# Side-chain replacements in a minibinder for the PER2 PAS domain

The target is the PAS domain of human Period circadian protein homolog 2 (PER2).

Target sequence: YEAPRIPPEKRIFTTTHTPNCLFQDVDERAVPLLGYLPQDLIETPVLVQLHPSDRPLMLAIHKKILQ

Starting binder sequence: MSILAIRALILLFLQDLAPEAEKYRITVEIDENGRQTYNVTVINPPPGVSKRRTRRIFRRLARVIGMNIFVIFEGAEDDDDDDDQ

Predicted starting complex, target first:
């Protein structure tokens, strides 16, 4: 086994979003992590990409922290 | 909790804290151990945004999810004071 010696920039990806939570720009390096092609995400709501099993936990955390 | 879910959660907080910014930029860095760092940039926030409250909220979020979250405000001329209080 040979550990990767390349800097972790390969594991860096950036997304840009409008204030309405729409994807505006998606780094193509994010495709494997997001499970969608960038063109399929552009101008879509971020909440649509949530797995249903994550949604209750996210909402609970959101309410807890804003208290 | 997935990277998609965490990014969506960050955006939900940004809509509460800085709803009229020009845009949000989220950069995810994953180190060799799988530890995730989220660099959140709020671009051109309106003057009414509390940078101190925003950083405090994201510091609490980082503690809850066990990951690093850094908040950057870009384009705001009156943000030259640190968020220390």
């Amino acid at each position: 086994y040979e550990a990767p010696r390349i800097p972790p920039e390969k594991r860096i990806f950036t997304t840009t979003h409008t204030p309405n939570c729409l994807f505006q720009d998606v780094d193509e390096r994010a495709v494997p992590l997001l499970g969608y092609l960038p063109q399929d995400l552009i101008e879509t709501p971020v909440l649509v990409q949530l797995h249903p099993s994550d949604r209750p936990l996210m909402l609970a955390i959101h309410k807890k922290i804003l208290q | 909790m997935s990277i998609l879910a965490i990014r969506a959660l960050i955006l939900l907080f940004l809509q509460d804290l800085a709803p009229e910014a020009e845009k949000y930029r989220i950069t995810v860095e994953i180190d060799e151990n799988g530890r995730q760092t989220y660099n959140v940039t709020v671009i051109n926030p309106p003057p009414g945004v509390s940078k101190r409250r925003t950083r405090r909220i994201f510091r609490r979020l980082a503690r809850v999810i066990g990951m690093n979250i850094f908040v950057i405000f870009e384009g705001a001329e009156d943000d030259d004071d640190d968020d220390d209080q």

Every judgement of binding here, like every structure, comes from prediction rather than measurement.

## The beginning of the first helix

The first step makes the replacement A5I in the binder's first helix, and the modelled interface is essentially unchanged. Neither version can be placed reliably on the target, so there are no contacts to compare. The starting design remains the reference, the best design so far, on which each step is built and against which it is judged.

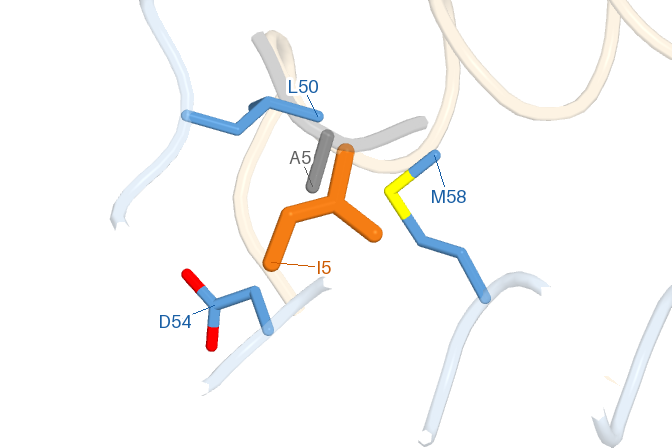
A5I is shown with the old side chain in gray, the new one in orange, and target Leu50, Asp54 and Met58 in blue. These views use one predicted model apiece and draw its polar contacts as dashes; some don't hold up in repeat predictions, and the text doesn't count them.

With R7L, in the same helix, the modelled interface improves greatly. The binder now adopts a defined position, with Leu7 just grazing target Thr15 and Val46. Such light contact seems insufficient to explain the gain, which may instead come from removing a long, charged arginine that is costly to bury against a largely nonpolar surface. This design becomes the reference.

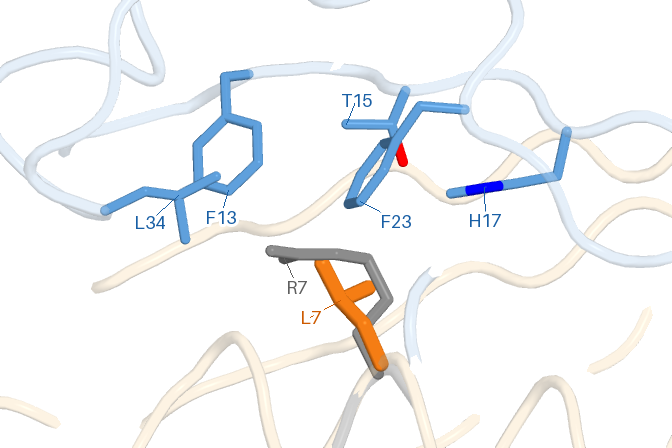
R7L is shown with target Phe13, Thr15, His17, Phe23 and Leu34.

## The helical face and the paired strand

Combining F13V in the first helix, P19I in the following loop, V28M in the first strand and R60M in the second helix leaves the modelled interface about level. Binder Phe13 rests against target His62, Ile65 and Leu66, whereas the smaller valine only brushes His62. Ile19 loses the proline's faint contact with target Pro19, and Met60 gives up the arginine's hydrogen bond to the backbone of target Ile65, along with most of its packing. Met28 keeps both the backbone hydrogen bond and the packing that valine makes with target Phe13. New contacts elsewhere, including binder Ile3 against target Phe13 and Leu33, may offset the losses. The reference stands.

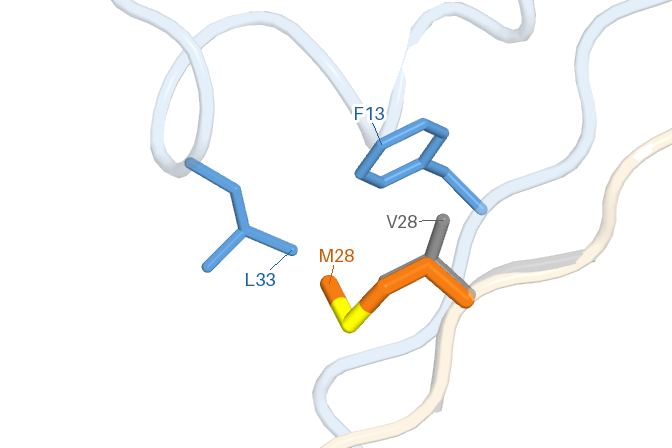
V28M is shown beside target Phe13 and Leu33.

L11Y, in the middle of the first helix, is computed to be strongly unfavorable. Binder Leu11 nestles among target His17, Cys21 and Val46, but with tyrosine the binder no longer has a reliable placement. The site probably cannot accommodate a larger, rigid ring, and leucine is retained.

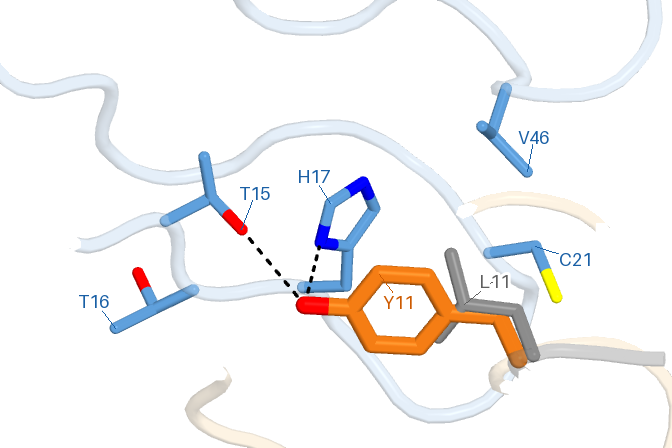
L11Y is shown with target Thr15, Thr16, His17, Cys21 and Val46.

When F13L and Q15M in the first helix accompany T27N and I30Y in the first strand, the modelled interface deteriorates. Binder Leu13 preserves the phenylalanine's contacts. Met15 still meets target Cys21 but cannot supply the glutamine's hydrogen bond to the backbone of target Pro19. Asn27 keeps a hydrogen bond to target Thr14 and trades packing against target Ile12 for a bond to the backbone of target Phe13. Tyr30 retains the isoleucine's contacts and adds packing against target Arg11. With gains and losses mixed, no single replacement can be blamed, and the set is discarded.

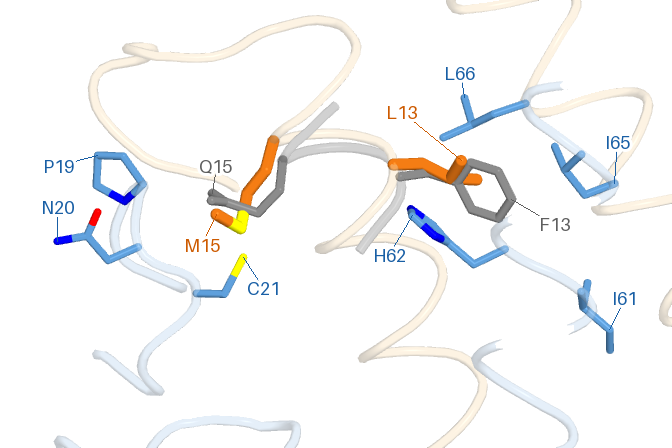
F13L and Q15M are shown with target Pro19, Asn20, Cys21, Ile61, His62, Ile65 and Leu66.

## Around the target's Pro19 loop

Y24N, in the first strand, makes no appreciable difference to the modelled interface. Asparagine loses the ring's packing against target His17 and Pro19 but keeps the main-chain hydrogen bond with His17, suggesting that strand pairing matters more here than the side chain. The reference keeps tyrosine.

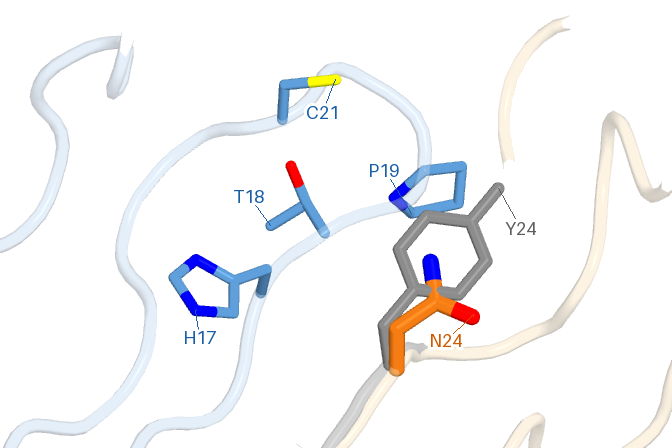
Y24N is shown with target His17, Thr18, Pro19 and Cys21.

The first-helix replacement Q15K is computed to be neutral. Glutamine bonds to the backbone of target Pro19 and lies against Cys21, while lysine only skims these residues and Asn20. Binder Asp16 also loses its hydrogen bond to target His62. Neither bond appears decisive, and the reference is unchanged.

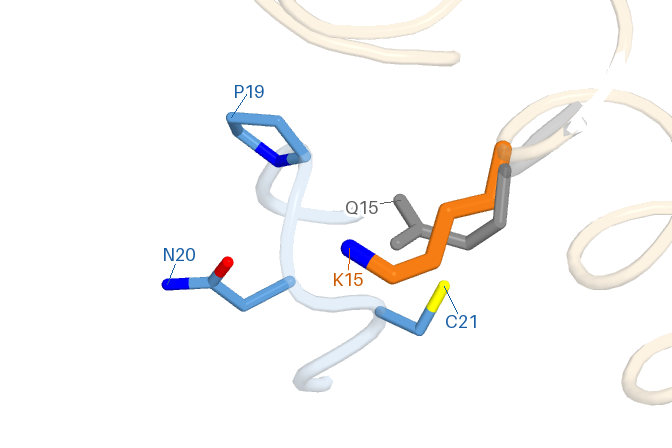
Q15K is shown near target Pro19, Asn20 and Cys21.

The next step joins F13L and Y24N to R35V and N39I in the second strand, and the modelled interface improves slightly. Binder Leu13 still covers target His62, Ile65 and Leu66, and Asn24 still pairs with target His17. Binder positions 35 and 39 make no persistent target contact before or after, although β-branched valine and isoleucine may stabilize their strand. Elsewhere, binder Arg60 gains a hydrogen bond to the backbone of target Gln67, while Gln15 loses its bond to target Pro19. The benefit cannot be assigned to one replacement, and all four enter the reference.

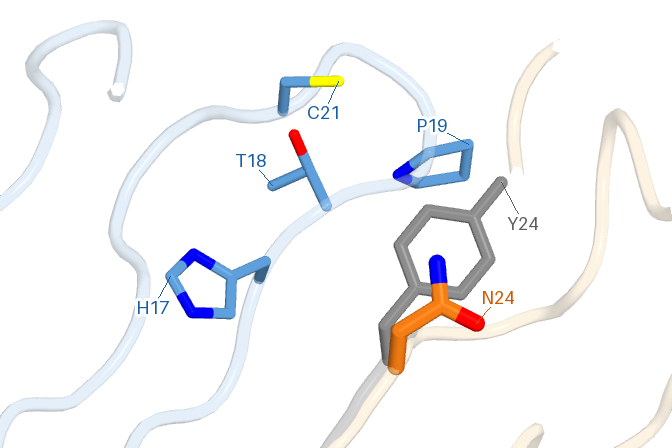
Y24N is shown beside target His17, Thr18, Pro19 and Cys21.

After the reversion N24Y, the modelled interface is much the same. The backbone bond to target His17 persists and the ring again lies against target Pro19, to no evident advantage. Asn24 stays.

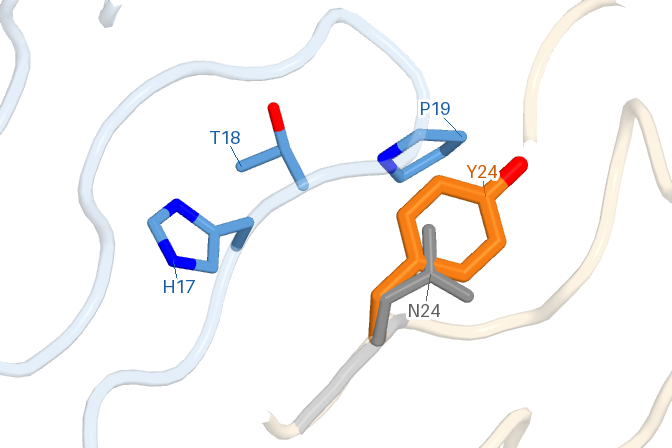
N24Y is shown with target His17, Thr18 and Pro19.

Together, E20G in the loop, K23H in the first strand, and V35R and I39T in the second are computed to be slightly unfavorable. Gly20 loses a marginal contact with target Pro19, and His23 settles against target Thr16, whereas lysine only grazes target His17 and Gln24. Binder positions 35 and 39 still lack lasting contacts. A more flexible loop could contribute, as could the lost packing of binder Leu13 against target Ile65, but the causes cannot be separated. None of the four is kept.

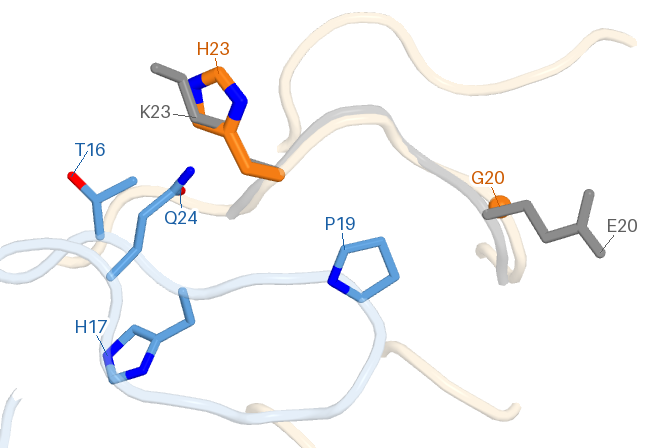
K23H and E20G are shown with target Thr16, His17, Pro19 and Gln24.

## The two helices and the strand edge

With I65L, in the binder's second helix, the modelled interface improves. Isoleucine has no consistent contact with the target, whereas leucine just reaches target Ile61. Moving the branch point away from the backbone may suit the helix or its packing, since this slight contact hardly explains the result alone. Leu65 joins the reference.

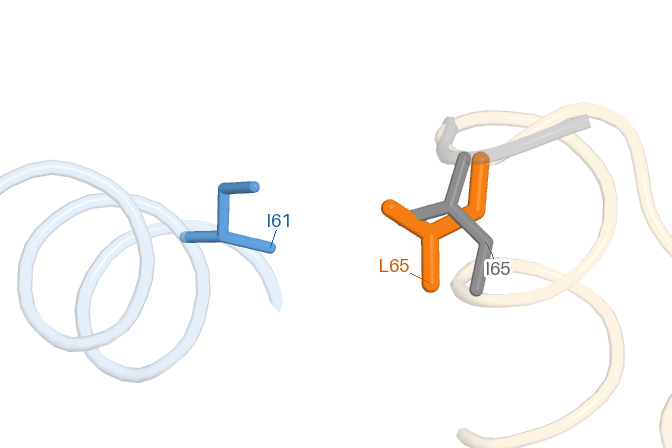
The binder's I65L is shown next to target Ile61.

On this new background, N24Y is computed to be neutral. Tyrosine keeps the main-chain bond to target His17 and adds contact with target Pro19, again suggesting that the ring is dispensable. The reference retains asparagine.

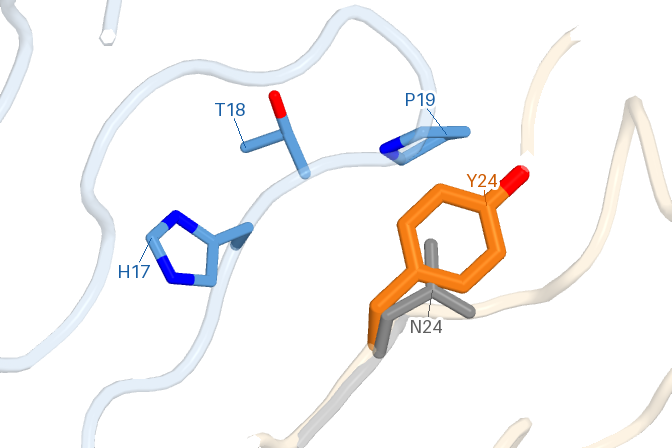
N24Y is shown alongside target His17, Thr18 and Pro19.

L11F, in the first helix, causes the modelled interface to deteriorate sharply. Phenylalanine keeps the leucine's contacts with target His17, Cys21 and Val46 and even adds Phe23, so its contacts do not account for the decline. Because tyrosine is also poorly tolerated here, the likely cause is aromatic bulk, which may disturb how the helix sits. Leu11 remains.

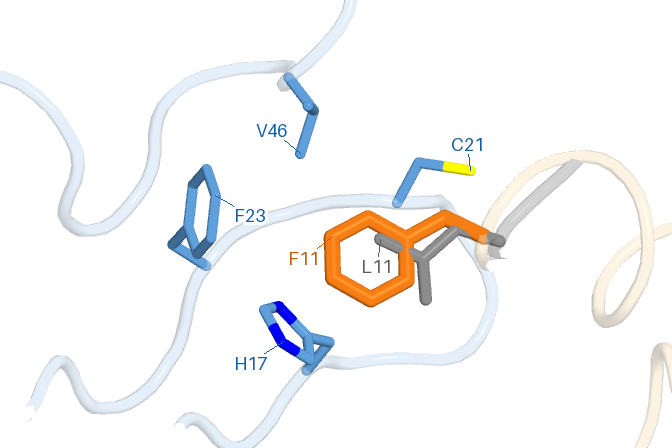
L11F is shown among target His17, Cys21, Phe23 and Val46.

A step combining A5N and L13S in the first helix, R25T in the first strand and R60L in the second helix is computed to be unfavorable. Asn5 keeps the alanine's contact with target Asp54, adding a hydrogen bond to it and packing against target Met58. However, Ser13 barely reaches the helical patch that leucine covers, Thr25 loosens the contact with target Thr14 and Thr16, and Leu60 touches target Ile65 without bonding to its backbone. These losses may jointly outweigh the gains, although similar losses at positions 13 and 60 are tolerated in the set containing F13V and R60M. The reference is kept.

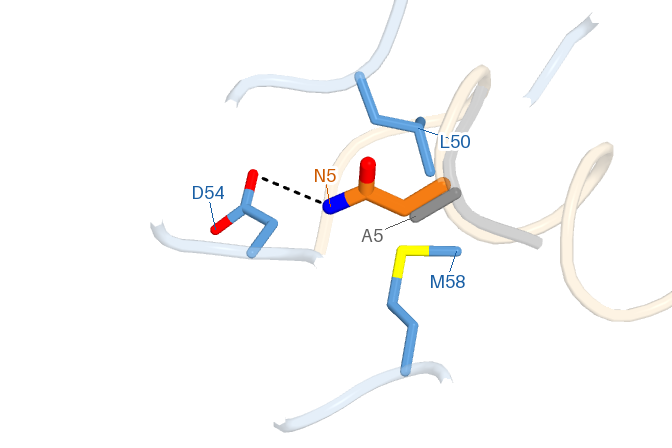
A5N is shown with target Leu50, Asp54 and Met58.

## The interface as a whole

The best design carries R7L, F13L, Y24N, R35V, N39I and I65L. Its modelled interface improves greatly on the start and is predicted with moderate confidence.

Final binder sequence: MSILAILALILLLLQDLAPEAEKNRITVEIDENGVQTYIVTVINPPPGVSKRRTRRIFRRLARVLGMNIFVIFEGAEDDDDDDDQ

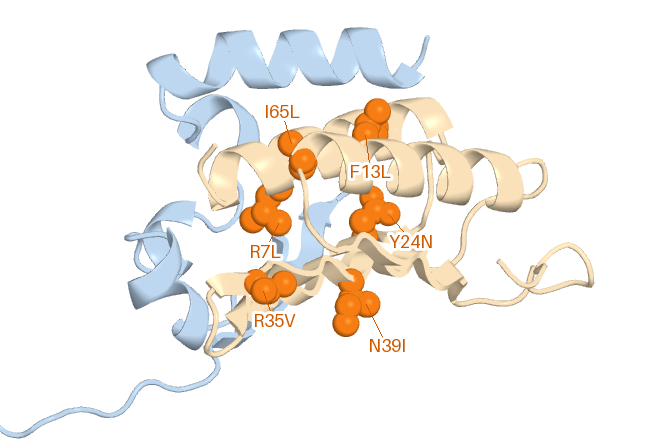
The final complex is shown with the target in pale blue, the binder in pale orange, and side chains that differ from the start as orange spheres.

The predictions favor a binder that pairs a strand with the target and lays a nonpolar helix beside it. Binder residues 24, 26, 28 and 30 form backbone hydrogen bonds with target His17, Thr15, Phe13 and Arg11, respectively, and position 24 accepts asparagine or tyrosine. On the first helix, Leu4 meets target Phe23 and Tyr36, while Leu9, Leu12 and Leu13 cover the target helix from Met58 to Leu66. Either leucine or phenylalanine maintains the contacts at position 13. From the second helix, Ile57, Arg60 and Leu61 flank target Ile65 and Leu66.

The clearest predicted preferences are all for leucine: over arginine at binder position 7, over aromatic residues at 11, and over isoleucine at 65. Above all, the predictions favor keeping arginine out of position 7 and rings out of position 11, even where a ring offers additional contact.